The target was a DUF4189 domain-containing protein from Stenotrophomonas maltophilia, possibly just one domain of it. Its binding site ran across several strands, with a helix and loops alongside. Every structure and binding effect described here came from prediction rather than measurement.

Target sequence: MSPRLLRSCWAEPAGQWHKTWGAIASSPSTNEAGVATGRATKEDAERVALEGCGMRAARDCRVLIAYRNQCAAWVVPQSQRNGARGGVASGKDLKEAIAQAQKICVDPAGTQCKVAYSACSEPVYEAF

Starting minibinder, 64 residues: MEDVYDIFHRYVAAYRRTGDIRVLERARREIRRLLRSSRNRVYRIQLLIMKHMLEELIREARRR

Backbone model:
Amino acid sequence: MSPRLLRSCWAEPAGQWHKTWGAIASSPSTNEAGVATGRATKEDAERVALEGCGMRAARDCRVLIAYRNQCAAWVVPQSQRNGARGGVASGKDLKEAIAQAQKICVDPAGTQCKVAYSACSEPVYEAF
Amino acid sequence: MEDVYDIFHRYVAAYRRTGDIRVLERARREIRRLLRSSRNRVYRIQLLIMKHMLEELIREARRR
């Protein structure tokens, strides 16, 4: 028997990967926003995002999206007048998430919406 | 004009290479400076998000 086969058994993982949550929150009235990635639970991701948005000062902070082991994008209109609507979406990668968010976003001036934020909430490695 | 996300990623990469929290604090100061001088709505939203992400990284770094 090869000693290398026995040593292969010693290379077992010293930890494991866990899928993580992200979230995006915003305040339409103040333009404040908060984000989270890499969180163990949906509730923690939402809490961090809302805190970053400034929940203490802005009454209208709300979670736009919570997502797990995916990518998300938030795009915003460049003009700020009646009919303006931001877009938020998730997808398997950033390209998909941005494309889907752009379909939702409406800029009343007819220009393309701009990416305010995009990220992926990737698995994290936790040692045993 | 500099892309906000390029600025952020440059600073965060330097922090991860060195472990030096002062890099993150320098980035936060730069973003605060840009917020004082910027009037563009979308750019300001991006800067506010970057500021929040830096503040979270700084808090995390200090807990270690």

The binder worked mainly through its third helix, which held every position substituted below. Each mutant was built on, and compared with, the best design so far, called the reference.

The first mutant was R41Q/I49T. Binder R41 had hydrogen-bonded to the target's P77 backbone and leaned on Q80, while I49 sat against target A33, V35, W74 and Y117. According to the prediction, the pair made the binder far worse at holding the target. No reliable pose emerged. Threonine may have been too small and polar for that hydrophobic patch, though the two substitutions were not separated.

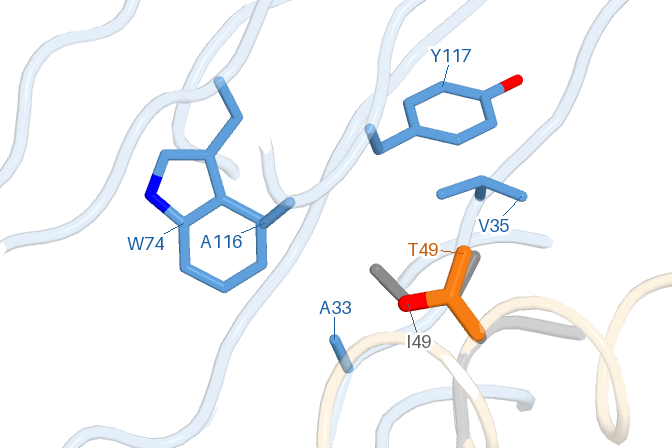
I49T overlaid on the earlier pose near target A33, V35, W74 and Y117, with the old side chain gray, the new one orange and target residues blue. Here and below, any dashes link polar atoms that lie close in one sampled model; a bond that most other predictions lack is treated as absent in the text.

L48S/E55S replaced a leucine lying against target E32 and a glutamate with no steady target contact. It appeared beneficial to predicted binding and became the reference. S48 hydrogen-bonded to E32 and the target's A33 backbone, while S55 made no lasting contact. Binder K51 also gained a salt bridge to E32, and R41 a hydrogen bond to target N31. A small hydroxyl probably suited this polar spot better than leucine, although a contribution from E55S could not be excluded.

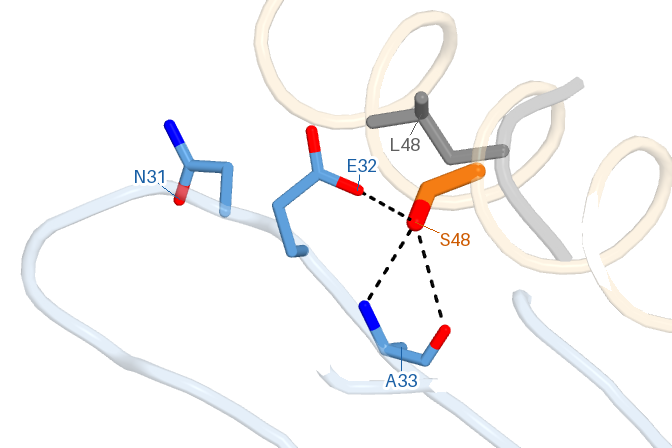
L48S beside target N31, E32 and A33.

H52D changed a histidine that nestled against target G34, V35, V48 and G52 and hydrogen-bonded to the V35 backbone. Predicted engagement of the target waned sharply. Aspartate kept the hydrogen bond but packed only on G52, suggesting that the bond alone was insufficient. Putting a charge against this largely nonpolar surface may have cost something too.

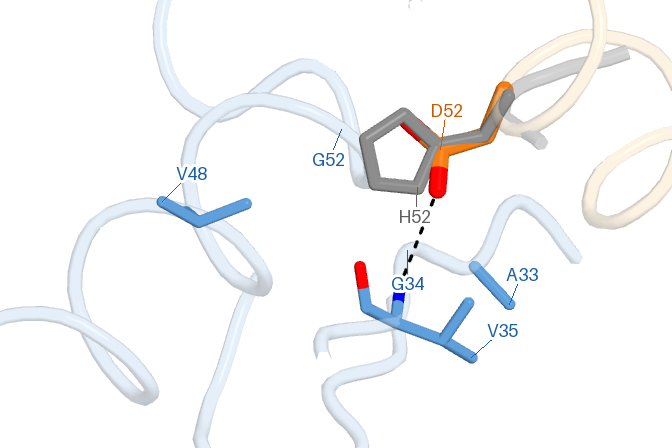
H52D near target G34, V35, V48 and G52.

In R41K/E56K, the binder's arginine had been bonded to target N31 and resting on Q80, and its glutamate had formed a salt bridge with target R39. The prediction had this mutant holding the target less well. K41 kept the packing without the hydrogen bond, K56 only grazed target V35, and binder M53 left V35. New bonds from binder R44 to target T30 and E32 evidently did not compensate, perhaps because the charge reversal put a lysine near R39.

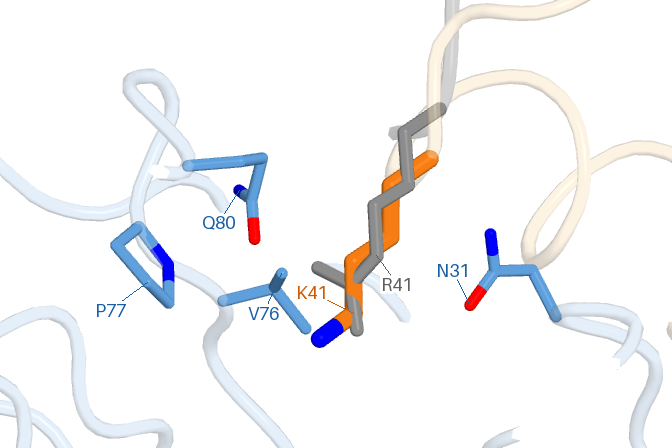
R41K near target N31, P77 and Q80.

Q46L/E56Y altered the same salt-bridging glutamate, along with a glutamine that hydrogen-bonded to the target's V115 backbone and packed on A116. It appeared strongly detrimental to modelled binding. L46 still met A116, but its side chain could not hydrogen-bond, and Y56 merely brushed R39. The binder's S48 bond to E32 and M53 contact with V35 also went. Losing polar anchors at both positions was the likely problem.

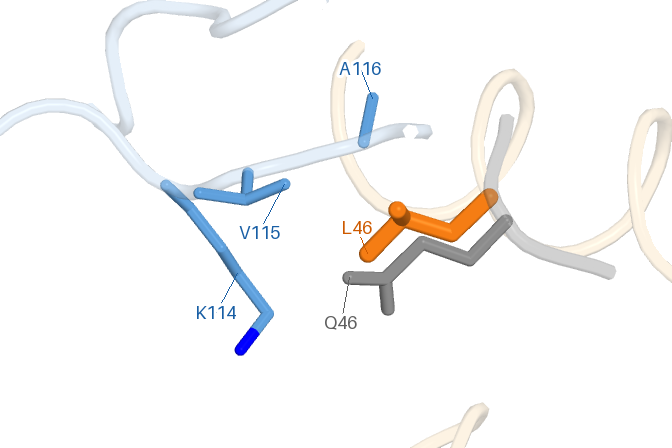
Q46L beside target K114, V115 and A116.

H52L put leucine in place of the histidine on target G34, V35, V48 and G52. Computed engagement dropped steeply. Leucine touched only target G52 and M55, with no backbone bond, and the binder's K51 salt bridge and some S48 and M53 packing disappeared. Hydrophobicity apparently could not stand in for histidine's shape and polarity.

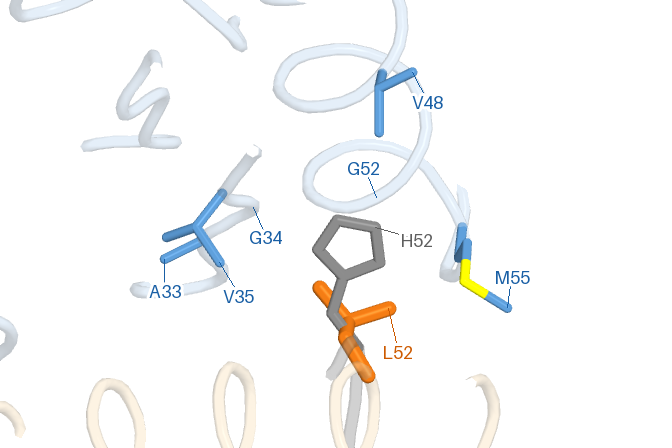
H52L among target G34, V35, V48, G52 and M55.

H52Y offered a different ring at that position, where histidine had bonded to the target's V35 backbone. According to the prediction, the binder became much worse at holding the target. The complex could not be modelled with confidence, possibly because tyrosine was too long to fit against the two target glycines.

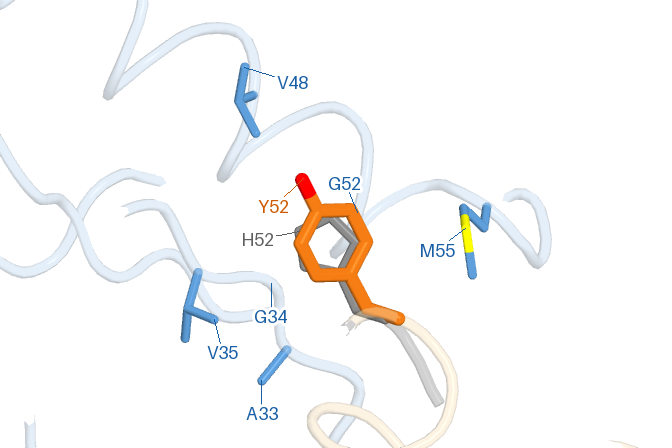
H52Y near target G34, V35, V48 and G52.

Q46W/H52Y replaced the residues bonded to the target backbone at V115 and V35, respectively. The combination appeared highly detrimental to predicted binding, again with no dependable pose. Since H52Y had done as much alone, this said little about tryptophan at 46.

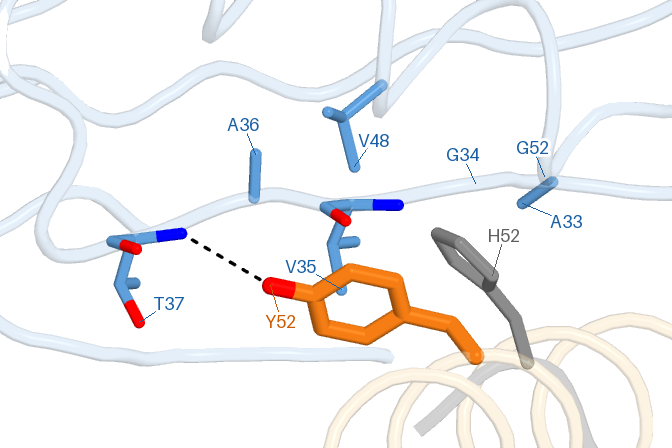
H52Y, from the double mutant, near target G34, V35, V48 and G52.

R41T/Q46R changed the binder's contacts with target N31 and Q80, and with V115 and A116. Modelled engagement weakened. R46 reproduced glutamine's backbone bond and packing, whereas T41 kept Q80 but lost N31. That pointed to threonine's short reach, without clearing arginine at 46.

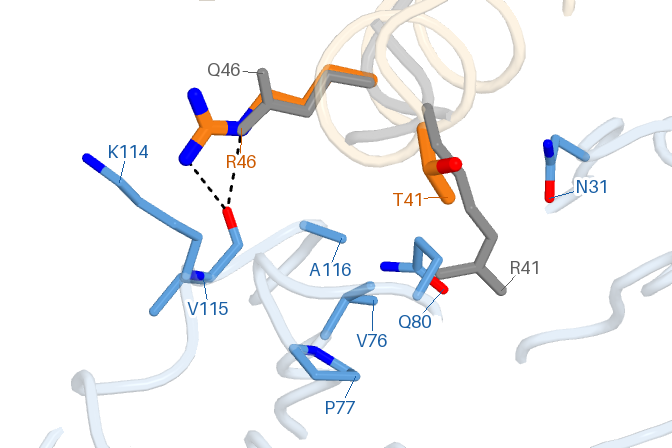
R41T and Q46R with target N31, Q80, V115 and A116.

I45A/H52M combined a substitution at the isoleucine packed on target N31 and W74 with another at the histidine over G34 and V35. The predicted hold on the target was poorer. M52 preserved histidine's packing partners but not its hydrogen bond, and A45 still touched W74, with a backbone-to-backbone bond to N31. Binder R44 gained contacts with target T30 and N31, but the polar bonds from R41 to N31 and from S48 and K51 to E32 were lost. These losses plausibly mattered, though neither substitution could be singled out.

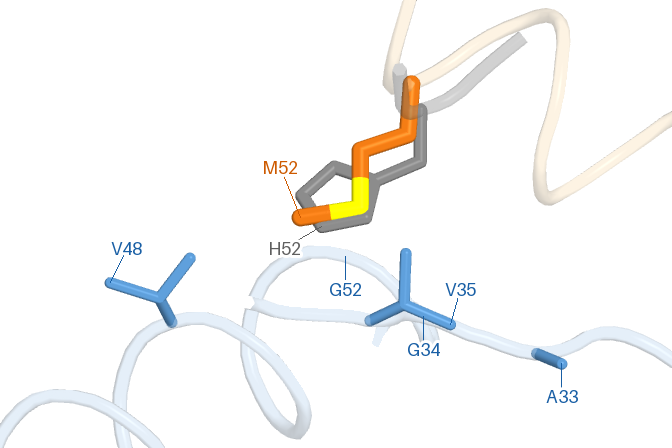
H52M against target G34, V35, V48 and G52.

H52I/E56P took on both the histidine bonded to target V35 and the glutamate paired with R39. It appeared very damaging to computed binding. Like leucine, I52 reached only target G52 and M55, while P56 had no steady contact, and binder S48 and K51 lost interactions around target E32 and A33. Proline may also have strained the helix.

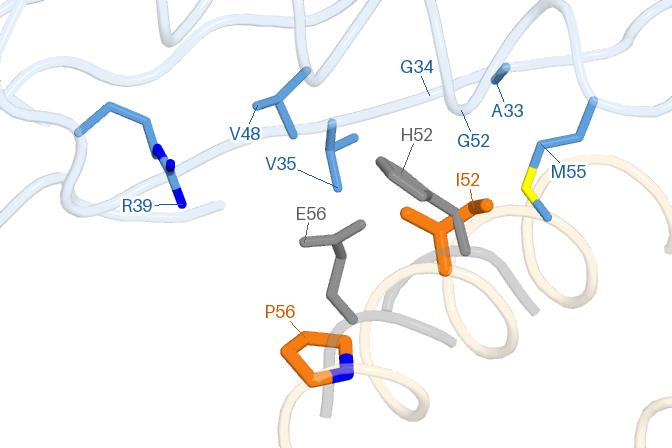
H52I and E56P with target V35, R39, G52 and M55.

I45S/E56D shortened the side chain on target N31 and W74 and the one paired with R39. Predicted engagement fell drastically. With no trustworthy pose, there were no contacts to show whether serine, the shorter acid or their combination was responsible.

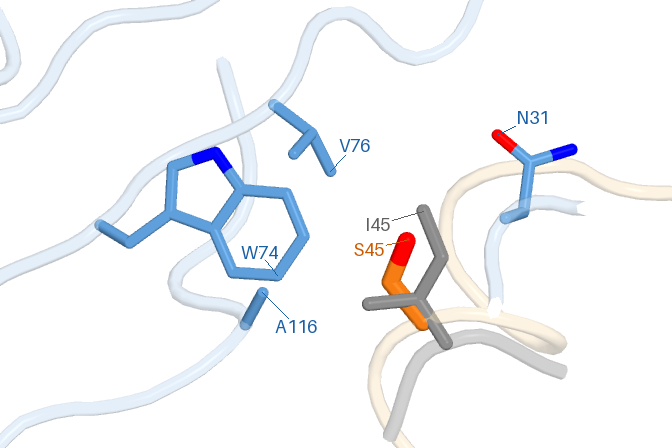
I45S near target N31, W74 and V76.

I49W/E56W placed tryptophans where isoleucine had met target A33, V35, W74 and Y117 and glutamate had met R39. In the prediction, the binder held the target far less well. No convincing pose was found, and crowding or the removal of the acid could have contributed.

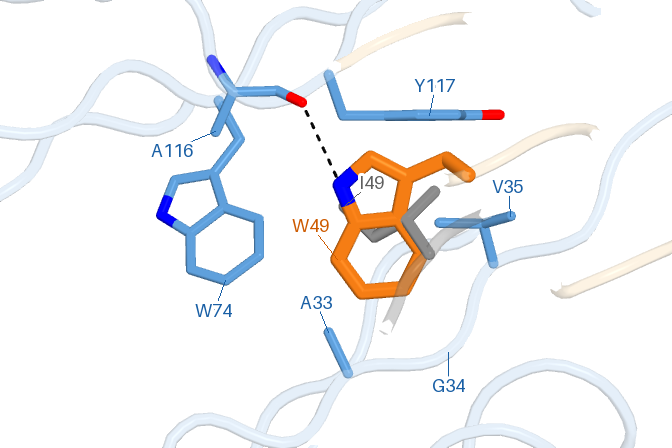
I49W, from the double mutant, near target A33, V35, W74 and Y117.

I49W was then tried alone on that same hydrophobic patch. It appeared severely detrimental to predicted binding and likewise left the pose uncertain. This substitution was therefore sufficient by itself, presumably because the indole overfilled a space that isoleucine fitted.

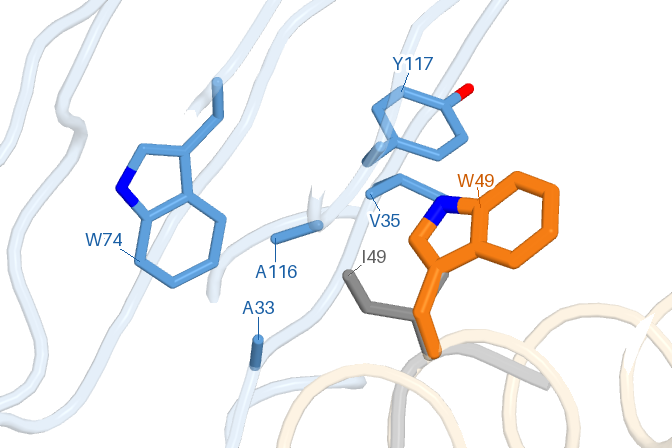
I49W overlaid on the earlier pose near target A33, V35, W74 and Y117.

R41Q/E56F revisited the arginine on target N31 and Q80 and the glutamate on R39. Computed engagement declined. Q41 hydrogen-bonded to both N31 and Q80, but F56 hardly reached R39, and binder I49 slipped off W74. Position 56 looked the likelier culprit. Glutamine's compatibility with a pose here also cast suspicion on I49T in the first mutant.

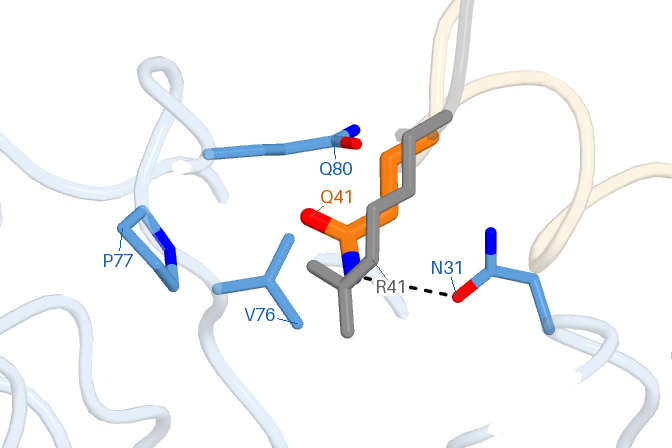
R41Q near target N31, P77 and Q80.

K51F exchanged the lysine salt-bridged to target E32 for an aromatic ring. According to the prediction, it made the binder better at holding the target, and it became the reference. F51 packed on target M55 and R56, while binder L35 gained contact with R56 and S55 with M55. The broader packing seemed to outweigh both the lost salt bridge and a new close approach of like charges, binder R44 and target R56.

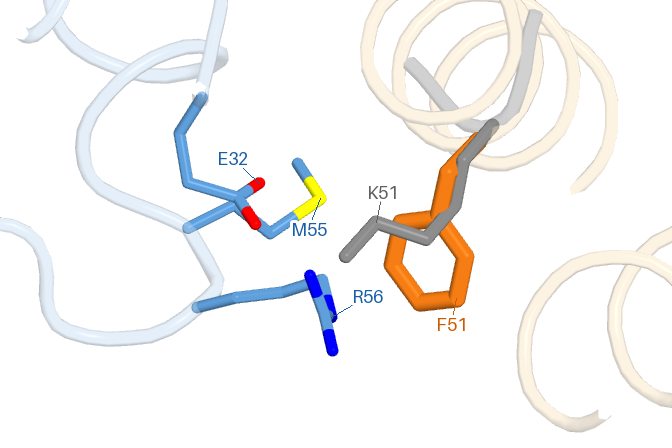
K51F with target E32, M55 and R56.

H52P introduced proline in place of the histidine on target G34, V35, V48 and G52. It appeared detrimental to modelled binding. P52 touched only target G52 and M55, and the binder lost the S48 bond to E32, M53 packing on V35 and the E56 salt bridge. Losing histidine's fit probably hurt again, but the contacts did not explain why the setback was milder than leucine's had been.

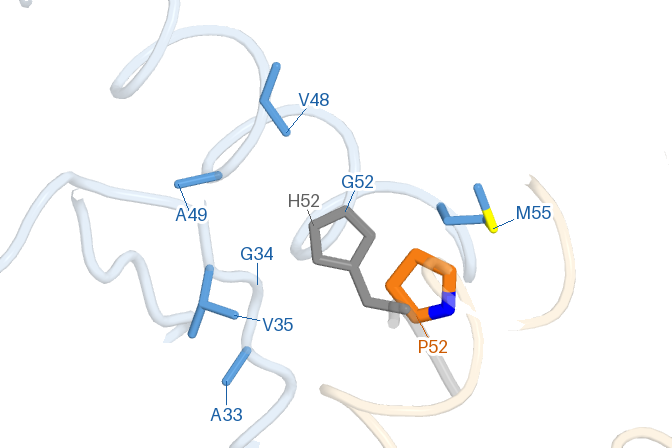
H52P among target G34, V35, V48, G52 and M55.

I45N put an amide where isoleucine had packed on target N31 and W74. Predicted engagement persisted essentially unchanged, so the reference stayed. N45 still touched W74, and its backbone bonded to that of N31. New contacts from binder R44 to target T30, N31 and E32 may have offset the loss of the S48 bond to E32 and the E56 salt bridge. This position evidently did not require a hydrophobic side chain.

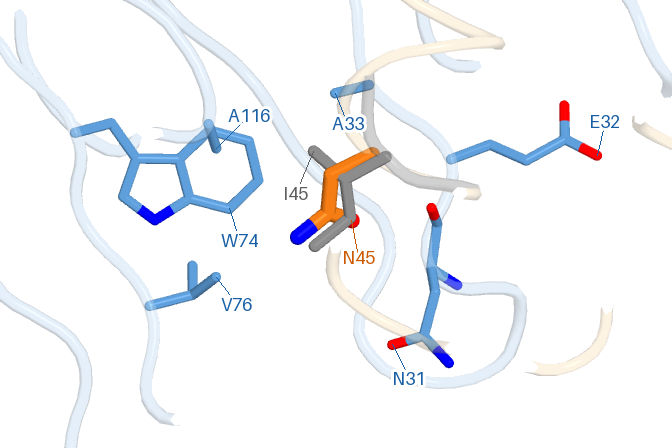
I45N near target N31, E32 and W74.

The best design overall was L48S/K51F/E55S, with a confidently modelled interface and far better predicted binding than the start.

Final sequence: MEDVYDIFHRYVAAYRRTGDIRVLERARREIRRLLRSSRNRVYRIQLSIMFHMLSELIREARRR

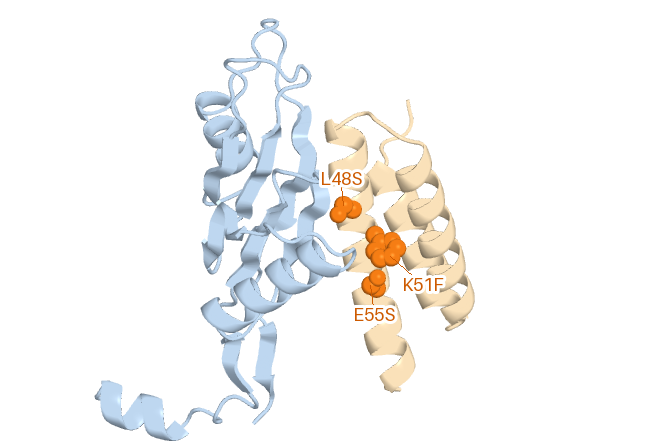
The final complex, target pale blue and binder pale orange, with side chains that differ from the start as orange spheres.

For this target, the predictions favored a binder helix with a medium-sized hydrophobe, I49, on target A33, V35, W74 and Y117, and H52 supplying both close packing and a bond to the V35 backbone. They also favored a small hydroxyl at 48 beside target E32 and A33, tested only together with S55, and an aromatic at 51 against target M55 and R56.

The evidence was softer for a long hydrogen-bonding side chain at 41 reaching target N31, a donor at 46 for the V115 backbone, and glutamate at 56 facing R39, since those positions changed only in pairs. Position 45 accepted isoleucine or asparagine against target W74, although pairs containing alanine or serine there fared worse. Binder Y5, L35, V42 and M53 added contacts but were never varied. The changes most clearly disfavored were tryptophan at 49 and every tested replacement of H52.